The target is a DUF1266 domain-containing protein from Bacillota.

Target sequence: MSREELTKIIMDLFKTNKSVEAKLNLIFGGEDYGTTLLEKYKKRMYKIFNPSDIVRTGFSLEEAQRALSEFADICDSGRWYGDLALYFAECATDFTMCYGDINEKFYDVLGDAYHDAIVIAGKDEELYQLWKDRLEYILHEFSGFGWGMGDYITEEYYSLPWIEEE

Starting nanobody, numbered sequentially along the chain: QVQLVESGGGLVQAGGSLRLSCAASGITLRNYVVGWYRQAPGKERELVAGILVSIGLTYYADSVKGRFTISRDNAKNTVYLQMNSLKPEDTAVYYCAAKDVAGTEYAYWGQGTQVTVSS

Computed backbone of the complex, before any changes:
Amino acid sequence: MSREELTKIIMDLFKTNKSVEAKLNLIFGGEDYGTTLLEKYKKRMYKIFNPSDIVRTGFSLEEAQRALSEFADICDSGRWYGDLALYFAECATDFTMCYGDINEKFYDVLGDAYHDAIVIAGKDEELYQLWKDRLEYILHEFSGFGWGMGDYITEEYYSLPWIEEE
Amino acid sequence: QVQLVESGGGLVQAGGSLRLSCAASGITLRNYVVGWYRQAPGKERELVAGILVSIGLTYYADSVKGRFTISRDNAKNTVYLQMNSLKPEDTAVYYCAAKDVAGTEYAYWGQGTQVTVSS
């Protein structure tokens, strides 16, 4: 296969597949593209967690998870994915404060997203500093929260290498 | 096993009142959205009222707003639909249904209770 034939195949995939387009643009577009794409997914996430009438229209945790997994496919667990995972956890935290206790699956998913952000922040002190207030917001809101979640979030946060224990 | 049991239906004259009950077993409704649906013969099932049981947030269809009131009793694991100023067009089988707040579809349905409003 020639370079020209391979280039044509890649360009055809780029033009016909949104996921390939986004991934290639992130590789070559750098910080500005990543920031723009992240903002798009944050707006989508916000809309899902903030329905106009939750009783009538409902809420779909599955749609929120799908947005996160789509973005993960583009970003491979990098700083961009970590930022959206943390945003997911923030939205879910706000949802809990607004609507009360939800269910075990909801909190398992929230905890998993928080964990993903913790792992990424644990590898990069600069990201930790950038996300510190957001990570601590979730920690504070779940302080003393029902069995399991308060302890889980606390354990995750204090697993970070950048945290001095008292 | 999960059961939702409706009761309180019956025959009533226009302008009258009925109170429907939806008693649950096998789940705790506090963590659910409970909806009252109705279906008249040959018509599609429609949501008439709903409640997020945990905080008491409610929804009413325009056709019943001001006439129907949904409420809860967490101690009895029961949701109620008070139906006042009933009209012949309210005639239907009424179903209660429960949906996990984080779910996409109503997972549990009652067998239904007939409400008939005569002229």

All structures and outcomes here are computed predictions, and none has been checked by experiment.

## Round 1: Tyr59 and Val101

Q: The template, meaning the best design so far, is the starting nanobody. Its CDR2 Tyr59 lies against target Val55 and Arg56, and its CDR3 Val101 against target Ile54 and Ile102. Does changing Tyr59 to Phe and Val101 to Ala weaken or strengthen predicted binding?

A: It weakens predicted binding greatly, leaving no reliable pose. Losing a hydroxyl or shrinking a hydrophobic contact could each be responsible.

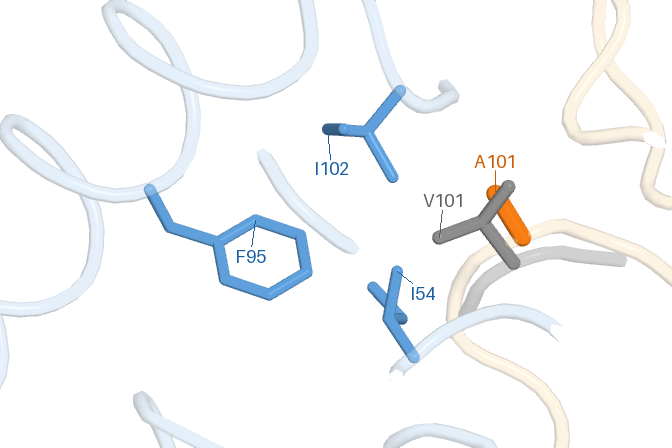
Val101 to Ala, overlaid on the template's pose near target Ile54, Phe95 and Ile102, with the old side chain gray, the new one orange and target residues blue. In every panel, a dashed line is a polar contact in that particular model; the text follows the consensus of the predictions, so the two can differ.

## Round 2: Asp100

Q: Binder Asp100, in CDR3, hydrogen-bonds to target Asn103. True or false: changing Asp100 to Gly gives looser predicted binding than the template.

A: True, predicted binding is far looser, and the binder's placement becomes uncertain. Glycine gives up the side-chain hydrogen bond and may also make the loop too flexible.

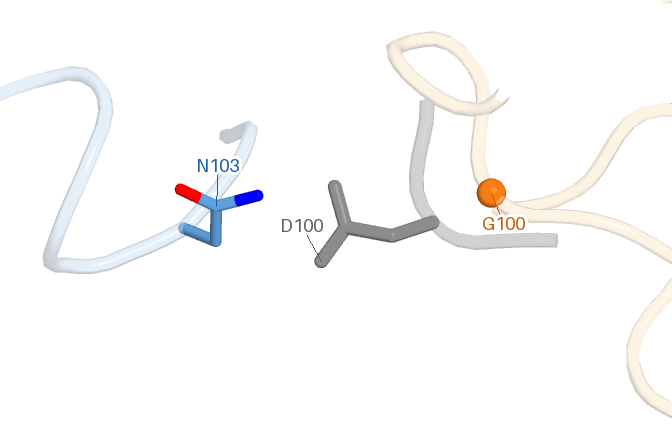
Asp100 to Gly, shown with target Asn103.

## Round 3: Leu57

Q: Binder Leu57, in CDR2, rests on target Val55. Does changing Leu57 to Gly damage predicted binding?

A: It does; modelled binding suffers badly, with no dependable pose. The likely cause is that glycine has no side chain to cover the hydrophobic valine.

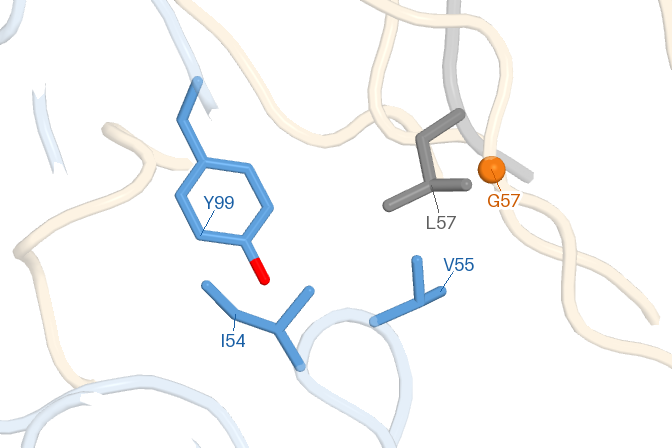
Leu57 to Gly, shown with target Ile54, Val55 and Tyr99.

## Round 4: Gly50 and Ile51

Q: Binder Gly50 and Ile51, in CDR2, only graze target Val55. Is changing Gly50 to Ile and Ile51 to Val predicted to enhance affinity, reduce it or be neutral?

A: It is predicted to reduce affinity sharply, and no convincing complex forms. A branched side chain at position 50 may crowd the interface, though the two changes cannot be separated.

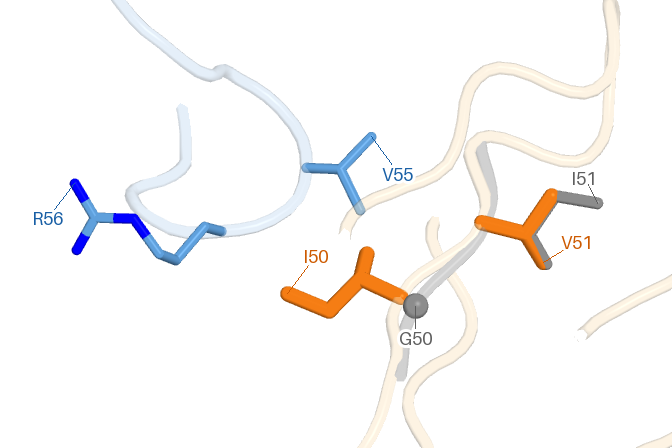
Gly50 to Ile and Ile51 to Val, overlaid on the template's pose near target Val55 and Arg56.

## Round 5: Gly50

Q: Binder Gly50 sits just within reach of target Val55. With Gly50 to Arg alone, is the variant expected to bind less or more avidly than the template?

A: It is expected to bind much less avidly, and its pose is unreliable. There may be no room for a side chain here, and arginine also brings positive charge near target Arg56.

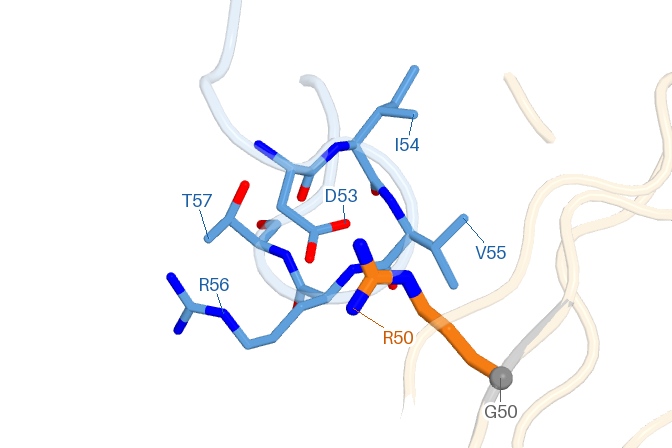
Gly50 to Arg, overlaid on the template's pose near target Asp53, Ile54, Val55, Arg56 and Thr57.

## Round 6: Ile55

Q: Binder Ile55, in CDR2, leans on target Tyr99. Is Ile55 to Ser a neutral change for predicted binding?

A: No, it is predicted to be detrimental. Ser55 keeps no consistent contact with the target, probably because it is too short and polar to cover the aromatic ring.

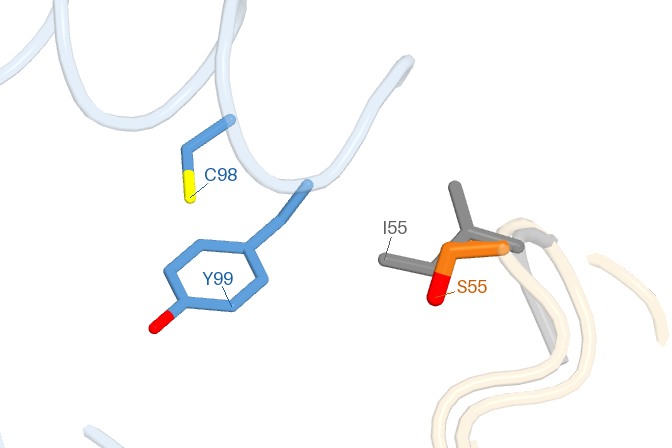
Ile55 to Ser, shown with target Cys98 and Tyr99.

## Round 7: Leu57

Q: The template still has Leu57 against target Val55. Does changing Leu57 to Pro weaken or strengthen the modelled association?

A: It weakens the modelled association severely, leaving the pose in doubt. Proline has less reach than leucine and restricts the backbone, so it may both lose the contact and distort CDR2.

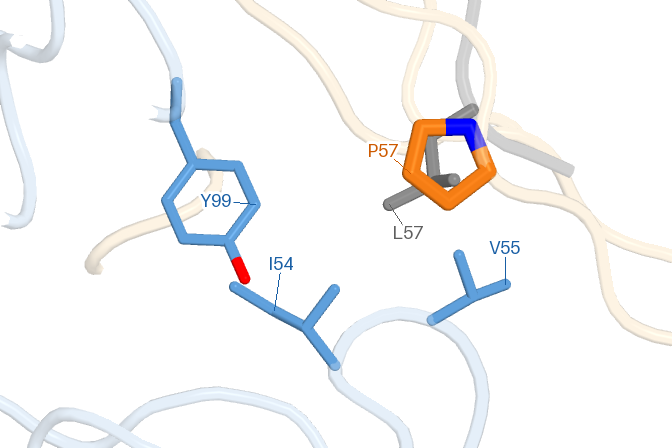
Leu57 to Pro, shown with target Ile54, Val55 and Tyr99.

## Round 8: Leu57 and Ala102

Q: Binder Leu57 touches target Val55, and CDR3 Ala102 touches target Phe59. True or false: changing Leu57 to Tyr and Ala102 to Ile loosens predicted binding.

A: False; predicted binding is tighter, and this variant becomes the template. Tyr57 spreads across target Asp53, Ile54 and Val55 and hydrogen-bonds to Asp53. Binder Ile102 reaches target Phe59, Leu61, Lys105 and Phe106, and forms a backbone-to-backbone hydrogen bond with Leu61. Both larger side chains seem to cover more hydrophobic surface, but neither can be credited alone.

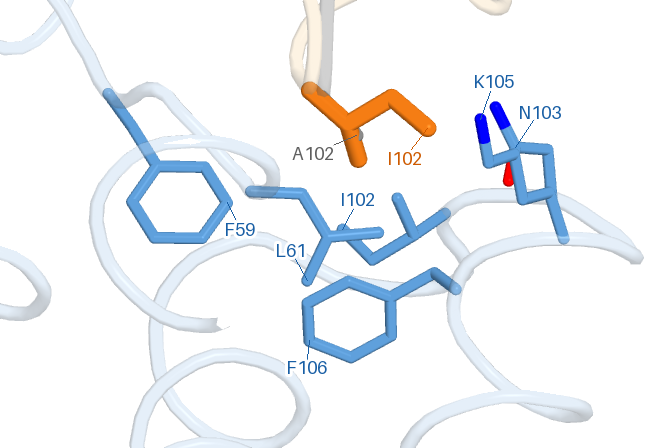
Ala102 to Ile, shown with target Phe59, Leu61, Ile102, Asn103, Lys105 and Phe106.

## Round 9: Leu52 and Tyr106

Q: Binder Leu52, in CDR2, contacts target Ile54 and Tyr99, while CDR3 Tyr106 brushes target Val55. Does changing Leu52 to Trp and Tyr106 to Phe harm predicted binding?

A: It does; predicted binding suffers. Trp52 adds target Phe95 and Ile102 to its contacts, and binder Ile102 gains target Asn103. However, binder Phe106 makes no lasting contact, and Tyr57 loses target Val55 and Asp53, hydrogen bond included. The bulky tryptophan may gain its contacts by shifting the rest of CDR2.

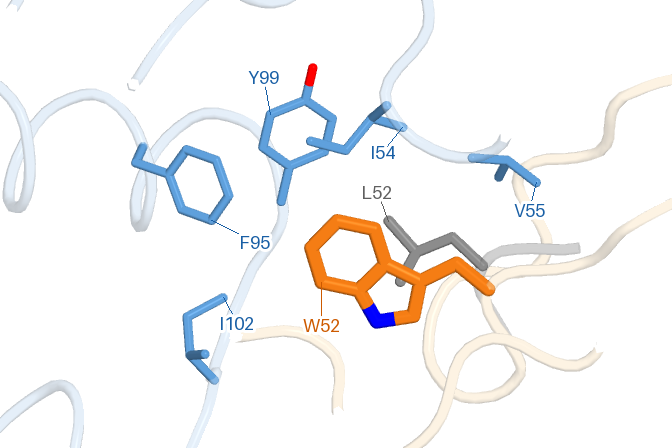
Leu52 to Trp, shown with target Ile54, Val55, Phe95, Tyr99 and Ile102.

## Round 10: Gly50 and Ile102

Q: Binder Gly50 skims target Val55. Binder Ile102 sits among target Phe59, Leu61, Lys105 and Phe106, with its backbone bonded to Leu61. How would you classify the predicted effect of Gly50 to Ala with Ile102 to Val: affinity-enhancing, affinity-reducing or neutral?

A: Strongly affinity-reducing in the prediction, with no trustworthy pose. Even a methyl group may be too much at position 50, although the shorter valine could contribute.

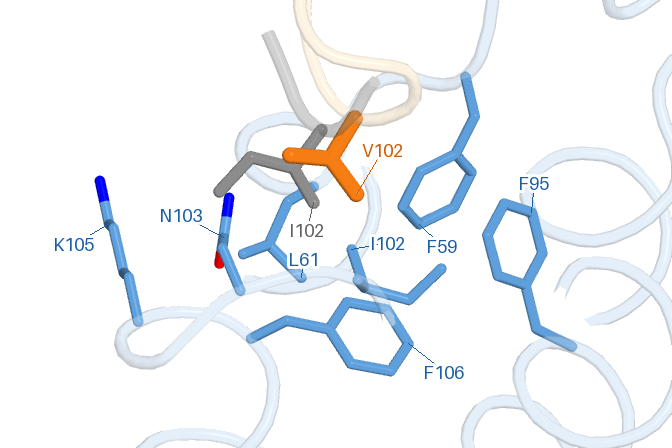
Ile102 to Val, shown with target Phe59, Leu61, Phe95, Ile102, Asn103, Lys105 and Phe106.

## Round 11: Ser54

Q: Binder Ser54, in CDR2, hydrogen-bonds to the backbone of target Tyr99. Can you tell whether Ser54 to Thr is predicted to bind less or more avidly than the template?

A: It is predicted to bind more avidly, so Thr54 joins the template. The hydrogen bond is no longer seen, and Thr54 has only glancing contact with target Tyr99 and Asp101. The contacts do not explain this gain.

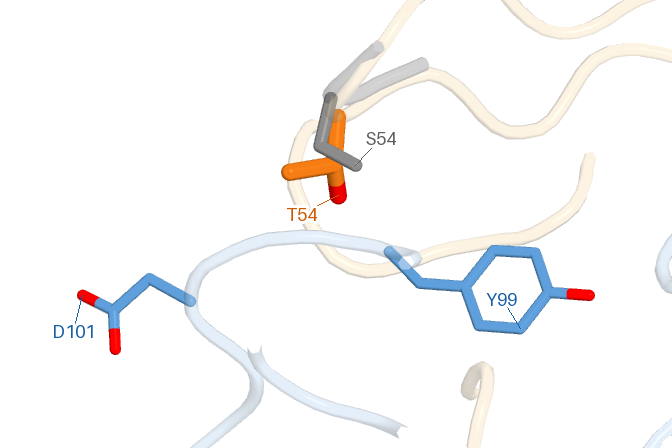
Ser54 to Thr, shown with target Tyr99 and Asp101.

## Round 12: Tyr57 and Ile102

Q: Binder Tyr57 covers target Asp53, Ile54 and Val55 and hydrogen-bonds to Asp53. Binder Ile102 meets target Phe59, Leu61, Lys105 and Phe106. Is Tyr57 to Leu with Ile102 to Val neutral for predicted binding?

A: No, the pair is predicted to be detrimental. Leu57 retains only target Val55, while Val102 loses target Lys105 but keeps its other contacts, including the backbone bond to Leu61. Binder Leu52 and Tyr59 lose target Ile54 and Asp53, respectively. These losses apparently outweigh new contacts from binder Thr54 to target Gly100 and from binder Val101 to target Ile102. Because a pose survives with Val102, Ala50 looks the likelier problem in round 10.

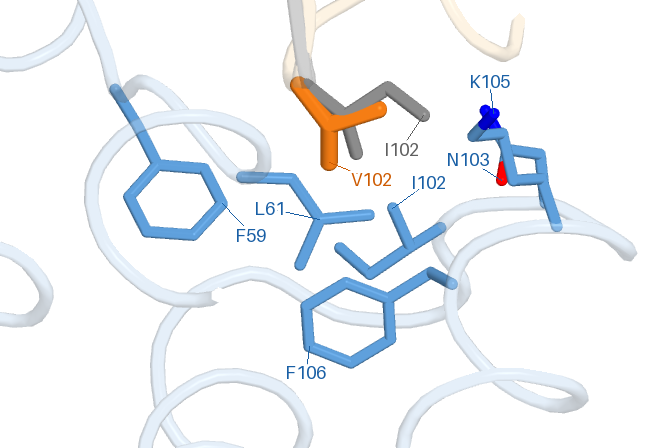
Ile102 to Val, shown with target Phe59, Leu61, Ile102, Asn103, Lys105 and Phe106.

## Round 13: Tyr57 and Tyr59

Q: Binder Tyr57 and Tyr59 together cover target Asp53 through Arg56, with Tyr57 hydrogen-bonded to Asp53. Does changing Tyr57 to Asn and Tyr59 to Ser weaken or strengthen predicted binding?

A: It weakens predicted binding drastically, and the binder has no settled placement. Two small polar residues probably cannot replace the broad surface of two aromatic rings.

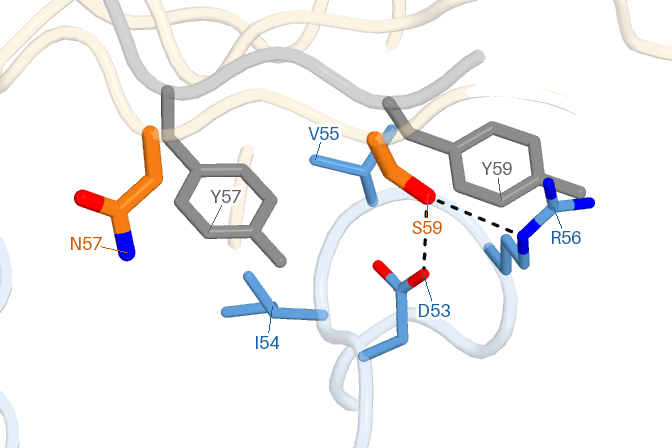
Tyr57 to Asn and Tyr59 to Ser, shown with target Asp53, Ile54, Val55 and Arg56.

## Round 14: Gly103 and Thr104

Q: In the binder's CDR3, Gly103 lightly touches target Phe59 and Ser60, and Thr104 hydrogen-bonds to Ser60. True or false: changing Gly103 to Val and Thr104 to Asn gives looser predicted binding.

A: False; predicted binding is tighter, and both changes enter the template. Val103 only grazes target Phe59. Asn104 trades the Ser60 bond for a hydrogen bond to the backbone of target Thr57, contact with Gly58 and a backbone-to-backbone bond with Phe59. Asparagine's amide suits exposed loop backbone, but valine may also help by stiffening CDR3.

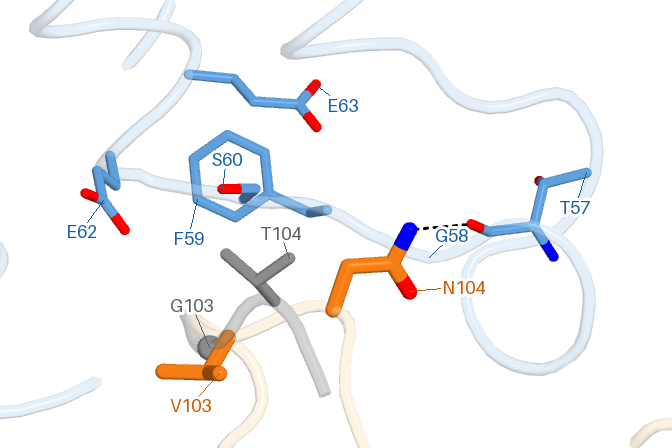
Gly103 to Val and Thr104 to Asn, shown with target Thr57, Gly58, Phe59, Ser60, Glu62 and Glu63.

## Round 15: Tyr57 and Val101

Q: Binder Tyr57 bonds to target Asp53 and shares target Ile54 with binder Val101. Does changing Tyr57 to Asp and Val101 to Asp damage predicted binding?

A: It does; predicted binding suffers heavily, and no credible pose remains. Both carboxylates would face hydrophobic surface, and binder Asp57 may also repel target Asp53.

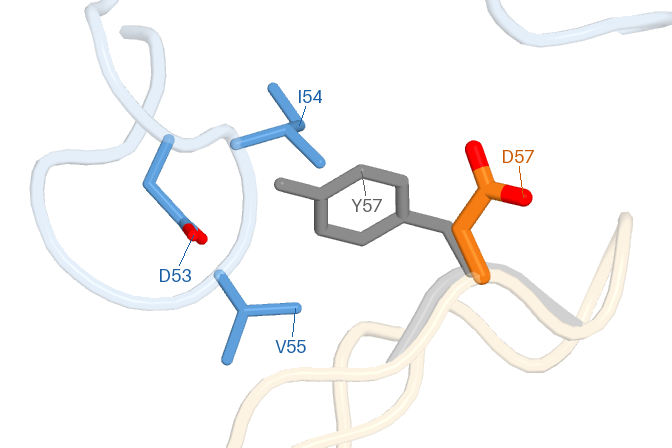
Tyr57 to Asp, overlaid on the template's pose near target Asp53, Ile54 and Val55.

## Round 16: Tyr59 and Val101

Q: Binder Tyr59 lies along target Asp53, Val55 and Arg56, and binder Val101 meets target Ile54. Is Tyr59 to Ile with Val101 to Ile predicted to be affinity-enhancing, affinity-reducing or neutral?

A: It is predicted to be strongly affinity-reducing. Ile59 keeps the same partners, and Ile101 adds target Phe95, Tyr99 and Ile102. Binder Lys99, Val103 and Tyr106 gain hydrogen bonds to the target's backbone. Yet binder Leu52 loses target Ile54, and Tyr57 loses its contact and hydrogen bond with target Asp53. A shift in CDR2 may matter, but the contacts do not account for so large a drop.

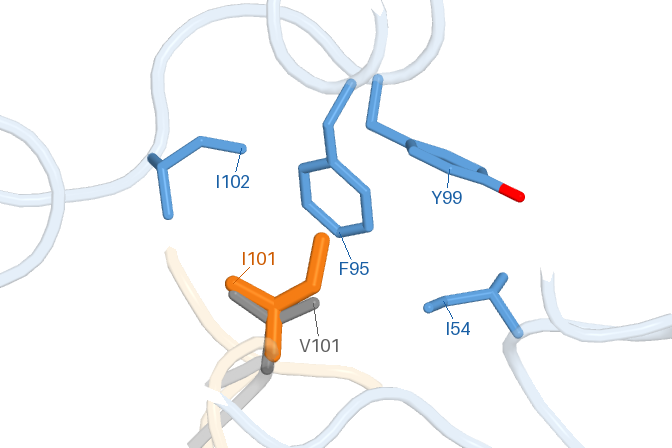
Val101 to Ile, shown with target Ile54, Phe95, Tyr99 and Ile102.

## The final design

The best design is the round 14 template, which carries Ser54 to Thr, Leu57 to Tyr, Ala102 to Ile, Gly103 to Val and Thr104 to Asn. It is predicted to bind far better than the starting nanobody, with a confidently modelled interface.

Final sequence: QVQLVESGGGLVQAGGSLRLSCAASGITLRNYVVGWYRQAPGKERELVAGILVTIGYTYYADSVKGRFTISRDNAKNTVYLQMNSLKPEDTAVYYCAAKDVIVNEYAYWGQGTQVTVSS

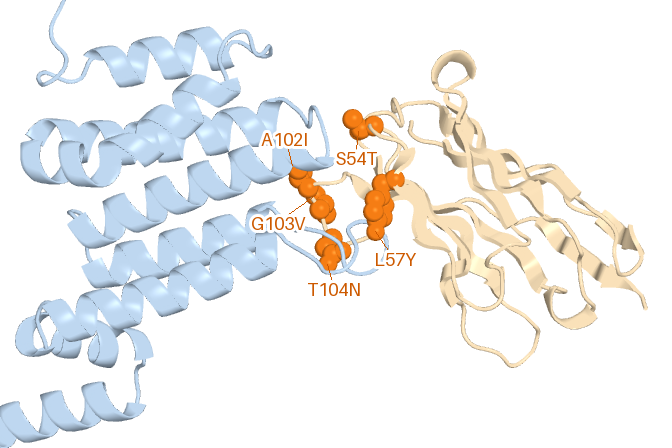
The whole final complex, with the target pale blue, the binder pale orange and side chains that differ from the start as orange spheres.

## What this target wants

Along the target loop from Asp53 to Arg56, the predictions favor broad aromatic cover from binder Tyr57 and Tyr59, including a hydrogen bond to Asp53. Binder Val33 and framework Leu47 add contacts with target Val55 and Arg56. Around target Ile54 and Tyr99, medium-sized hydrophobic side chains do best: binder Leu52, Ile55 and Val101. Threonine is preferred to serine at binder position 54, for unclear reasons.

The target patch of Phe59, Leu61, Lys105 and Phe106 suits a branched hydrophobic residue such as binder Ile102. Polar partners complete the modelled interface. Binder Asp100 bonds to target Asn103, and Asn104, introduced with Val103, bonds to the backbone of target Thr57 and Phe59. In CDR1, Arg30 forms a salt bridge with target Asp101, and Asn31 bonds to the backbone of target Ile102; neither is varied here.

The predictions argue against glycine or proline at binder position 57, serine at 55 and glycine at 100. Every variant that replaces binder Gly50, Tyr59 or Val101 also fares far worse, though mostly alongside a second change. They likewise discourage small polar or acidic residues over the hydrophobic patches, and added bulk that wins new contacts at the cost of Tyr57's hold on target Asp53.